# A helical minibinder on the surface of an SCP2 domain

The surface covered by this binder was a largely hydrophobic patch, framed by helices, a glycine-containing loop and a rim of charged side chains. It belonged to an SCP2 domain-containing protein from an unclassified Spirochaetota bacterium. All structures and binding effects described here came from computation, and none was measured.

Target sequence: MKFKLLLYILGRKLIKKANSDAEFKKKVSEKNCVVQIKTADNKKGRYYTFSNGTVTSTGGIAQNPAVSLVWKDAKTAFDAMKSGKTMEALQNGSLKLEGDGATALWFAGIAKEAK

Starting binder, 79 residues: SKIKEYIKLAEELLKIVEEKGFSKEAESLVKKIIELAKENEDPDIPVFMELLKEQRRNTKKGIRFLKEIIKQLKRRLKQ

In silico complex, binder last:
Amino acid sequence: MKFKLLLYILGRKLIKKANSDAEFKKKVSEKNCVVQIKTADNKKGRYYTFSNGTVTSTGGIAQNPAVSLVWKDAKTAFDAMKSGKTMEALQNGSLKLEGDGATALWFAGIAKEAK
Amino acid sequence: SKIKEYIKLAEELLKIVEEKGFSKEAESLVKKIIELAKENEDPDIPVFMELLKEQRRNTKKGIRFLKEIIKQLKRRLKQ
Repeated sequence: MKFKLLLYILGRKLIKKANSDAEFKKKVSEKNCVVQIKTADNKKGRYYTFSNGTVTSTGGIAQNPAVSLVWKDAKTAFDAMKSGKTMEALQNGSLKLEGDGATALWFAGIAKEAK
Repeated sequence: SKIKEYIKLAEELLKIVEEKGFSKEAESLVKKIIELAKENEDPDIPVFMELLKEQRRNTKKGIRFLKEIIKQLKRRLKQ
């Protein structure tokens, strides 16, 4: 599934950059939290754990993330994430934030930088 | 750069929200920021402002969100 693969690749890019770029590692170190990206039906997702500058990536659905980025469905998510249109998706409701919005904005910034 | 202007307006907005909450004064400044962003063809700023407006019933969360907006804008200035 293309959505799951995209989430896996994002995890690899976050981890690689955190291990190779000191300025990026400082930004990653700012929060100790779990950020989840999932579909609204809870069938597809991945969560990223940030702990003292260490990033891990786990397939599946976390129970108590600081924030979930909840996509309407996997196809919509893939198209928007690949084209860099996640802000439009927030505006039109295809993407919703559940939990701590400030953490979601933080995560979006480091994810964009890791690409 | 227009990013400096966004930062100035967002910091002014933060001060207003910290003192008066999401008052009419705060909402007026949000509209000004959106108008400036549309004029400059910056698609992200209006989305940040709409997300901020969703927080207006919880001022503490709104303040946290606005502080993060300012932080992200300052990072863009360094790039």

At the start, V47 and F48 on the binder's helix 3 rested on the target's M87, with V47 also reaching L90 and Q91, and F48 reaching L105. On helix 4, F65 and E68 covered the target's G101, A102, L105 and W106. Salt bridges ran from the binder's R64 to the target's D100, and from K71 and R75 to the target's E30. Each variant was built on the best design so far, the current lead, and compared with it.

## Helix 3 and the edges of the hydrophobic patch

After the swap F48Y, predicted binding remained comparable. The tyrosine kept the phenylalanine's contact with the target's L105 but lost M87, while the binder's L51 and F65 picked up the target's L97 and A102. The added hydroxyl seemed to be tolerated without contributing anything, and the starting design remained the lead.

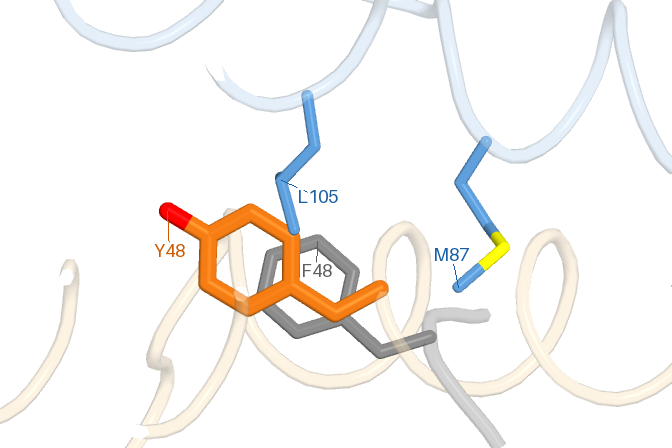
F48Y beside the target's M87 and L105, with the old side chain in gray, the new one in orange and target residues in blue. The close-ups each come from a single predicted structure, whose polar contacts are dashed; the text goes by what most predictions agree on, which may be fewer bonds.

Once E41K, R57P and R75E were introduced together, the design became a weaker binder in the prediction. No reliable complex emerged, and the swaps were dropped. E41 and R57 lay in binder loops with no lasting hold on the target, whereas R75 had paired with the target's E30. Two charge reversals and a backbone-constraining proline arrived at once, so none could be blamed individually.

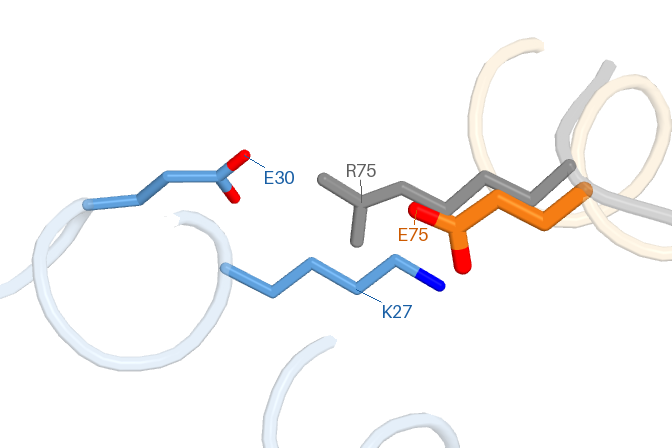
R75E near the target's K27 and E30.

The verdict on L51I was a greatly improved binder, as computed. Leucine on helix 3 had only grazed the target's L90, but isoleucine settled against L97. The binder's Q55 gained hydrogen bonds to the backbone of the target's G99 and G101, D44 met M87, and the like-charge approaches of R64 to the target's K31 and R76 to K112 disappeared. Moving a side-chain branch closer to the backbone had apparently reseated the whole helix. This variant became the current lead.

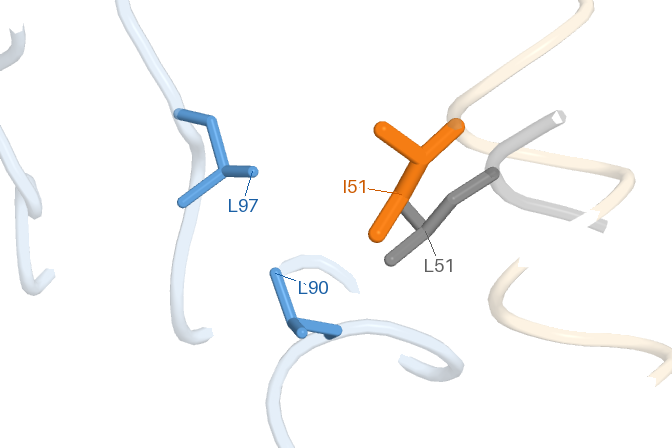
L51I with the target's L90 and L97.

Predicted binding improved after I34V and E50Q. Position 34, on helix 2, stayed out of the interface. E50 had made no persistent contact either, but glutamine hydrogen-bonded to the backbone of the target's L90. An amide can donate to a backbone carbonyl where a carboxylate cannot, which made Q50 the likelier contributor, though it was not tested alone. Both swaps were carried forward.

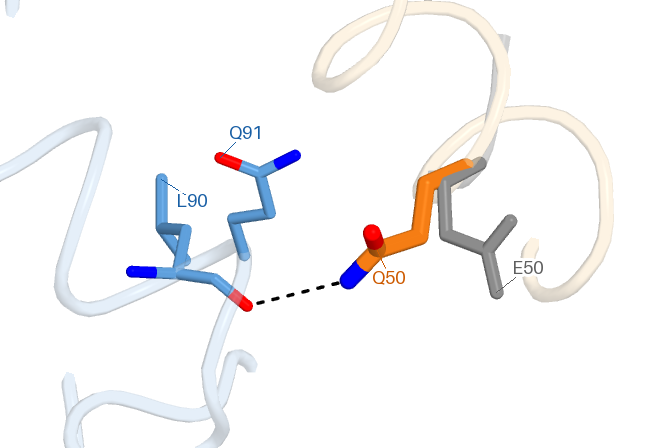
E50Q next to the target's L90 and Q91.

With V47F in place, the design was expected to bind far more weakly. Valine had nestled among the target's M87, L90 and Q91, and with phenylalanine the binder could no longer be placed with confidence. The ring presumably lacked room among the neighbours it had in this lead, so valine stayed.

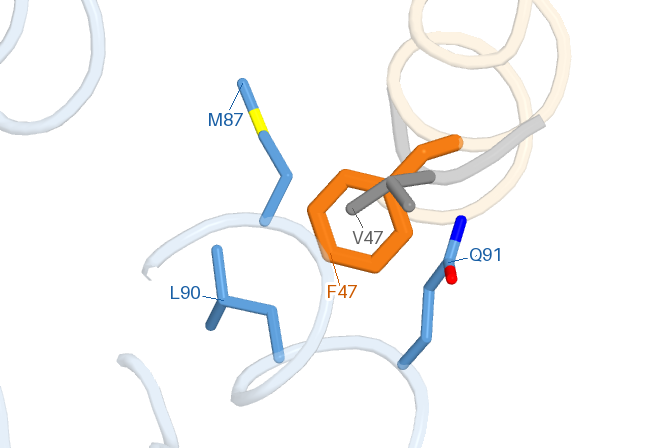
V47F among the target's M87, L90 and Q91.

## The glycine loop and the polar rim

The variant combining Q55W, E68Q and R75K was judged a severely impaired binder in the calculations. It gave no dependable pose and was discarded. Tryptophan removed the amide that had bonded to the target's G99 and G101, and put a bulky ring in its place. That was a plausible cause, but the milder swaps also touched working residues: E68 had lain across the target's A102, L105 and W106, and R75 had bridged to E30.

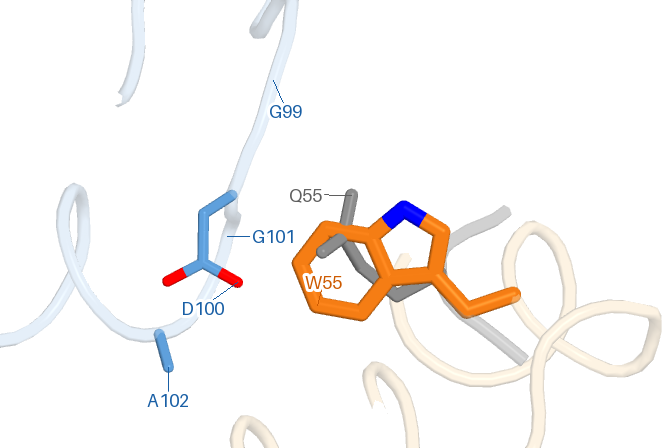
Q55W, with the variant overlaid on the earlier design's pose, near the target's G99, D100, G101 and A102.

Modelled binding deteriorated sharply after F48Y, Q50N and E68H, and the lead was unchanged. The complex was too uncertain to inspect. F48Y had been neutral by itself in the starting design, which pointed tentatively to the other two. Asparagine may have been too short to reach the backbone of the target's L90, and histidine may have fitted poorly where glutamate had stretched along L105 and W106.

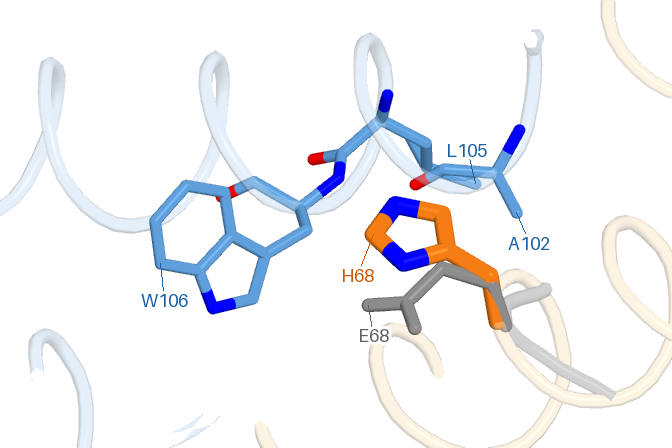
E68H, with the variant overlaid on the earlier design's pose, beside the target's A102, L105 and W106.

Once D44S and R64H were made, the design became a much weaker predicted binder. No convincing arrangement was found, and neither swap was kept. D44 had touched the target's M87, and R64 had formed a salt bridge with D100. Histidine is shorter than arginine and mostly uncharged, so it probably could not sustain that bridge, although the serine may have contributed too.

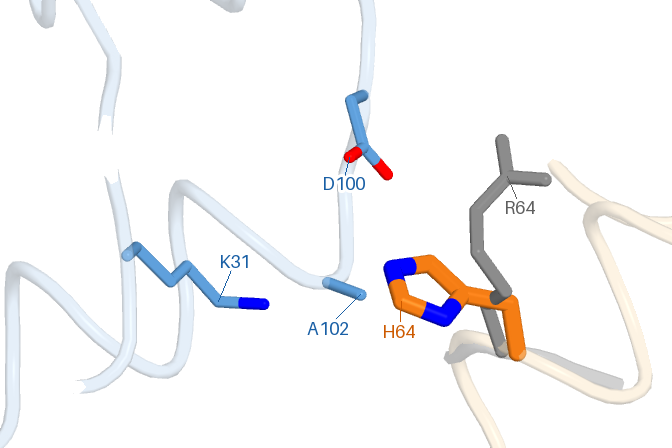
R64H with the target's K31, D100 and A102.

For R75M, the computed verdict was a badly impaired binder. Arginine on helix 4 had lain against the target's K27, despite their shared charge, and paired with E30. Methionine merely brushed K27, and the binder's Q55 also lost its hold on G99 and G101. This end of the helix seemed to need a charged anchor, with its loss felt across the interface. The swap was rejected.

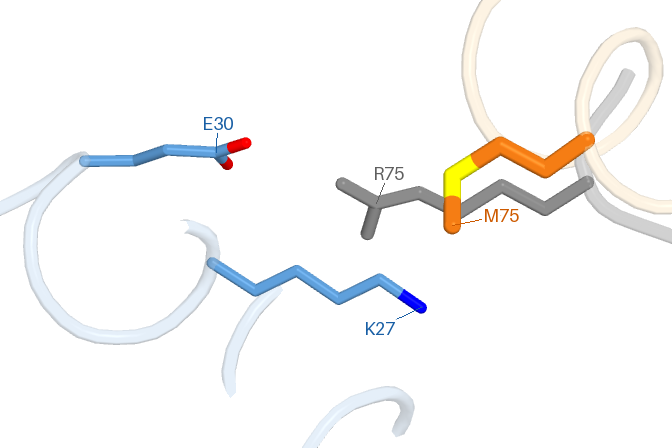
R75M facing the target's K27 and E30.

## Around the target's M87, L90 and L105

Binding was predicted to fall steeply after Q50W. Tryptophan lay against the target's L90 and Q91 but gave up the backbone hydrogen bond. The binder's D44 also left M87, V47 left L90, and Q55 lost its bond to G99. The indole probably bought its own contacts by displacing helix 3, and glutamine was retained.

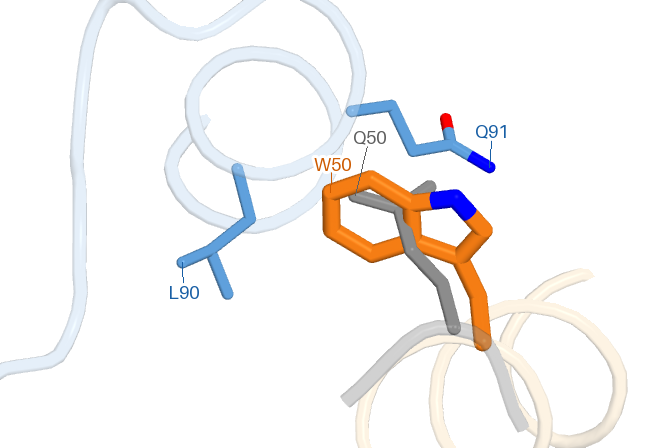
Q50W against the target's L90 and Q91.

Once P46L was introduced, the design became a tighter binder in the model, and the new lead. Neither proline nor leucine made a consistent contact from this position early in helix 3, so the contacts did not explain the gain. Restoring a backbone NH and freeing the local geometry may have helped.

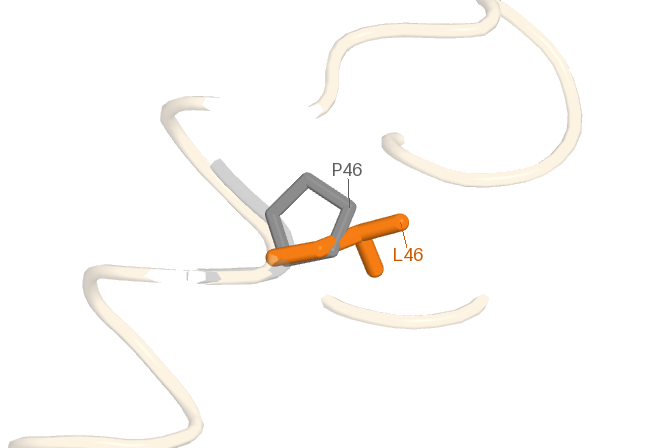
P46L, with no target residue close enough to be drawn.

The variant carrying E54V, F65V and R75E came out as an improved binder by prediction, and all three swaps were kept. V54 lightly touched the target's L97, bringing a nonpolar group to where glutamate had made no stable contact. The smaller V65 stayed on G101 and exchanged L105 for A102. E75 switched partners, bridging to the target's K27 while sitting near the like-charged E30.

Helix 3 shifted as well: D44 left the target's M87 for a salt bridge with K112, L46 reached M87, and Q50 leaned on L90, while V47 withdrew from L90 and Q91. No single swap could take the credit. Still, R75E had also been part of an earlier losing variant, and was evidently acceptable in this company.

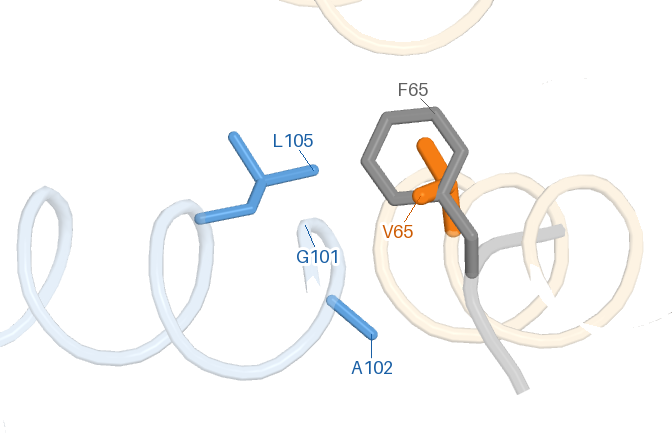
F65V with the target's G101, A102 and L105.

Computed binding deteriorated greatly after E68K and I69E, and the lead stood. There was no trustworthy pose to examine. I69 had rested on the target's L105, so glutamate would have put a charge against a hydrophobic surface. Lysine reversed the charge of the neighbouring residue, which had covered A102, L105 and W106. Either change could have disrupted this stretch of helix 4.

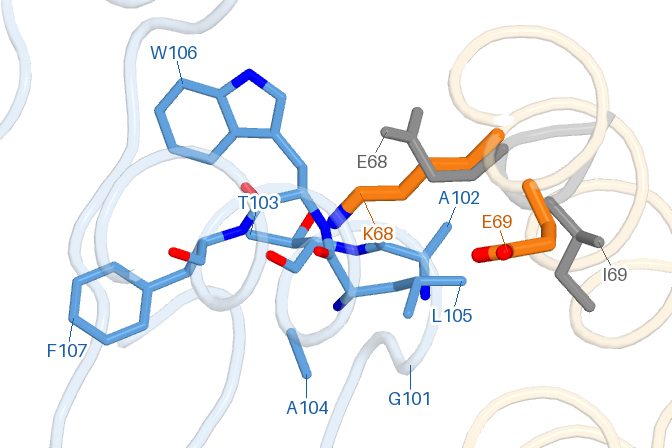
E68K and I69E, with the variant overlaid on the earlier design's pose, along the target's G101 to F107.

With D44Y, R64H and E68Y together, the design was expected to be a far weaker binder. Its placement was again unresolved, and it was set aside. The swaps removed the charges that had paired with the target's K112 and D100, and put a ring where E68 had lain by W106. Every variant that altered R64 or E68 had fared poorly, but always with other swaps alongside.

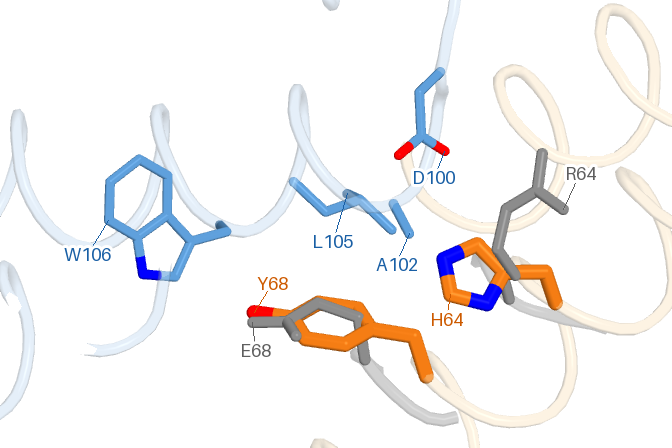
E68Y and R64H near the target's D100, A102, L105 and W106.

## The centre of the patch and its margins

The predicted verdict on V47F, K61R and K78A was an improved binder, which became the current lead. Valine had by then touched only the target's M87, whereas phenylalanine spanned M87, L105 and A108. K61 had skimmed the target's G99, and arginine lay against it and hydrogen-bonded to its backbone. Position 78 remained away from the target, while V54 closed onto L97.

V47F alone had been heavily penalized earlier. One reading was that the intervening F65V, by vacating L105, had made room for a ring arriving from helix 3. That was not tested directly, and R61 may have supplied part of the gain.

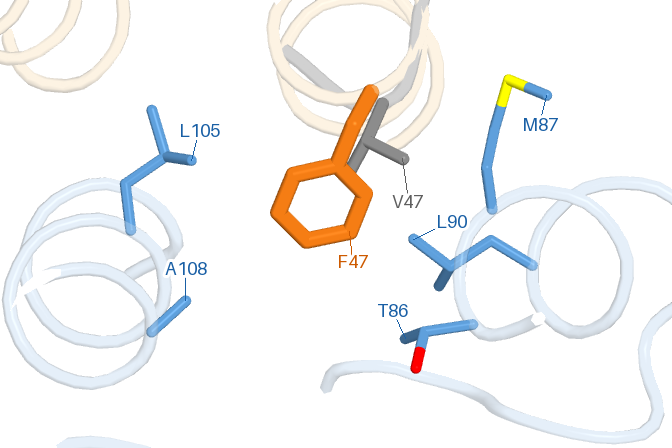
V47F among the target's T86, M87, L90, L105 and A108.

Predicted binding stayed about the same after K53I. Although position 53 sat on helix 3, neither side chain engaged the target, so the extra hydrophobic surface apparently had nothing to bury against. The swap was not adopted.

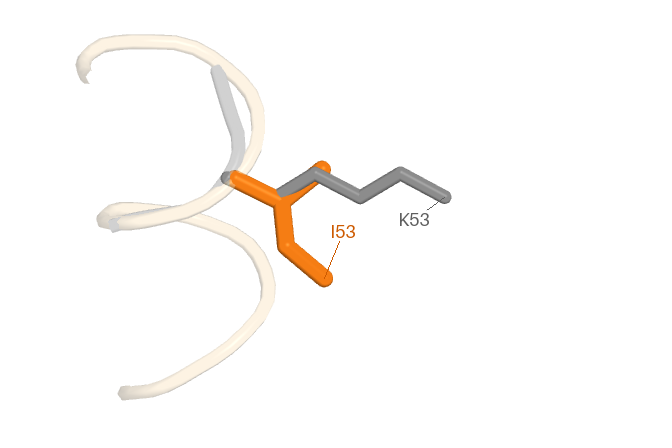
K53I, with no target residue near enough to be shown.

Once F47I and K71N were introduced, the design became a weaker binder as modelled, and both were dropped. Isoleucine kept the target's M87 but fell short of L105 and A108. Asparagine lost the salt bridge to E30, and the binder's V54 slipped off L97. The result was consistent with a need for both the ring and the lysine, without separating them.

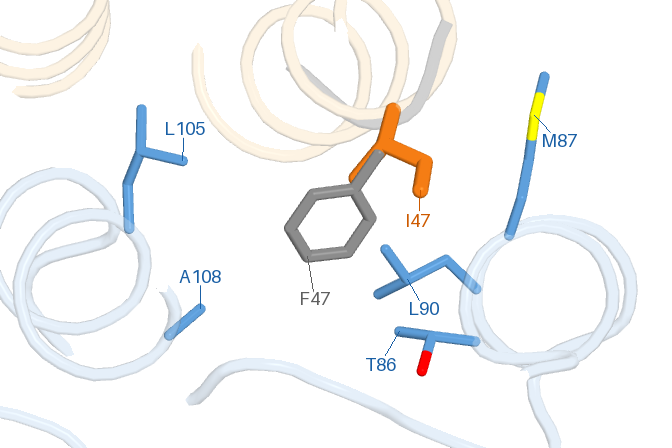
F47I with the target's T86, M87, L90, L105 and A108.

For Q55R with E75D, the calculations indicated a strongly impaired binder, and the lead was kept. Arginine still bonded to the target's backbone, but at L97 and G99 instead of G99 and G101. Aspartate lost the bridge to K27 while remaining near the like-charged E30. The binder's L46, I51 and V54 also lost contact with M87, G101 and L97, respectively. Side-chain length probably mattered, with one residue too long, the other too short, or both.

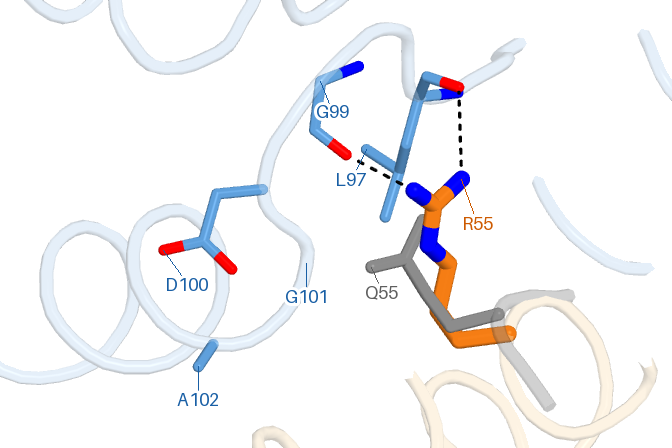
Q55R near the target's L97 and G99 to A102.

## The assembled interface

The best design was the lead established by V47F, K61R and K78A, which also carried I34V, P46L, E50Q, L51I, E54V, F65V and R75E. Its complex was modelled with confidence, and it was predicted to bind far better than the starting design.

Final binder: SKIKEYIKLAEELLKIVEEKGFSKEAESLVKKIVELAKENEDPDILFFMQILKVQRRNTKRGIRVLKEIIKQLKERLAQ

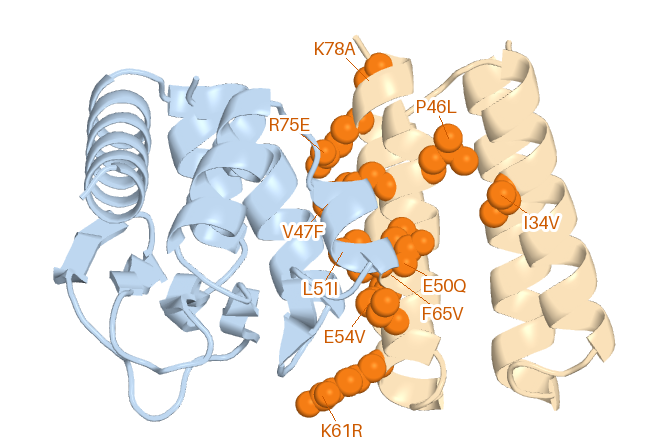
The whole final complex, with the target in pale blue, the binder in pale orange and side chains that differ from the start as orange spheres.

The predictions favored a closely fitted hydrophobic centre. The binder's L46, F47, F48 and I69 covered the target's M87, L105 and A108, and the β-branched I51 and V54 met L97. A ring at 47 was favored only in a background that included the small V65. Isoleucine at 51 gave the largest gain traceable to one swap.

Around that centre, the favored side chains were polar and of the right reach: glutamine at 50 beside the target's L90, Q55 and R61 bonding to the backbone of G99 and, for Q55, G101, and Q72 bonding to that of L105. E68 lay across A102, L105 and W106. At the rim, the binder's D44, R64, K71 and E75 paired with the target's K112, D100, E30 and K27, respectively.

The predictions argued most directly against tryptophan at 50 and uncharged methionine at 75. Less certainly, since the swaps came in groups, they disfavored larger residues at 55, a charge at 69, replacing E68, and shortening or neutralizing the salt-bridge partners.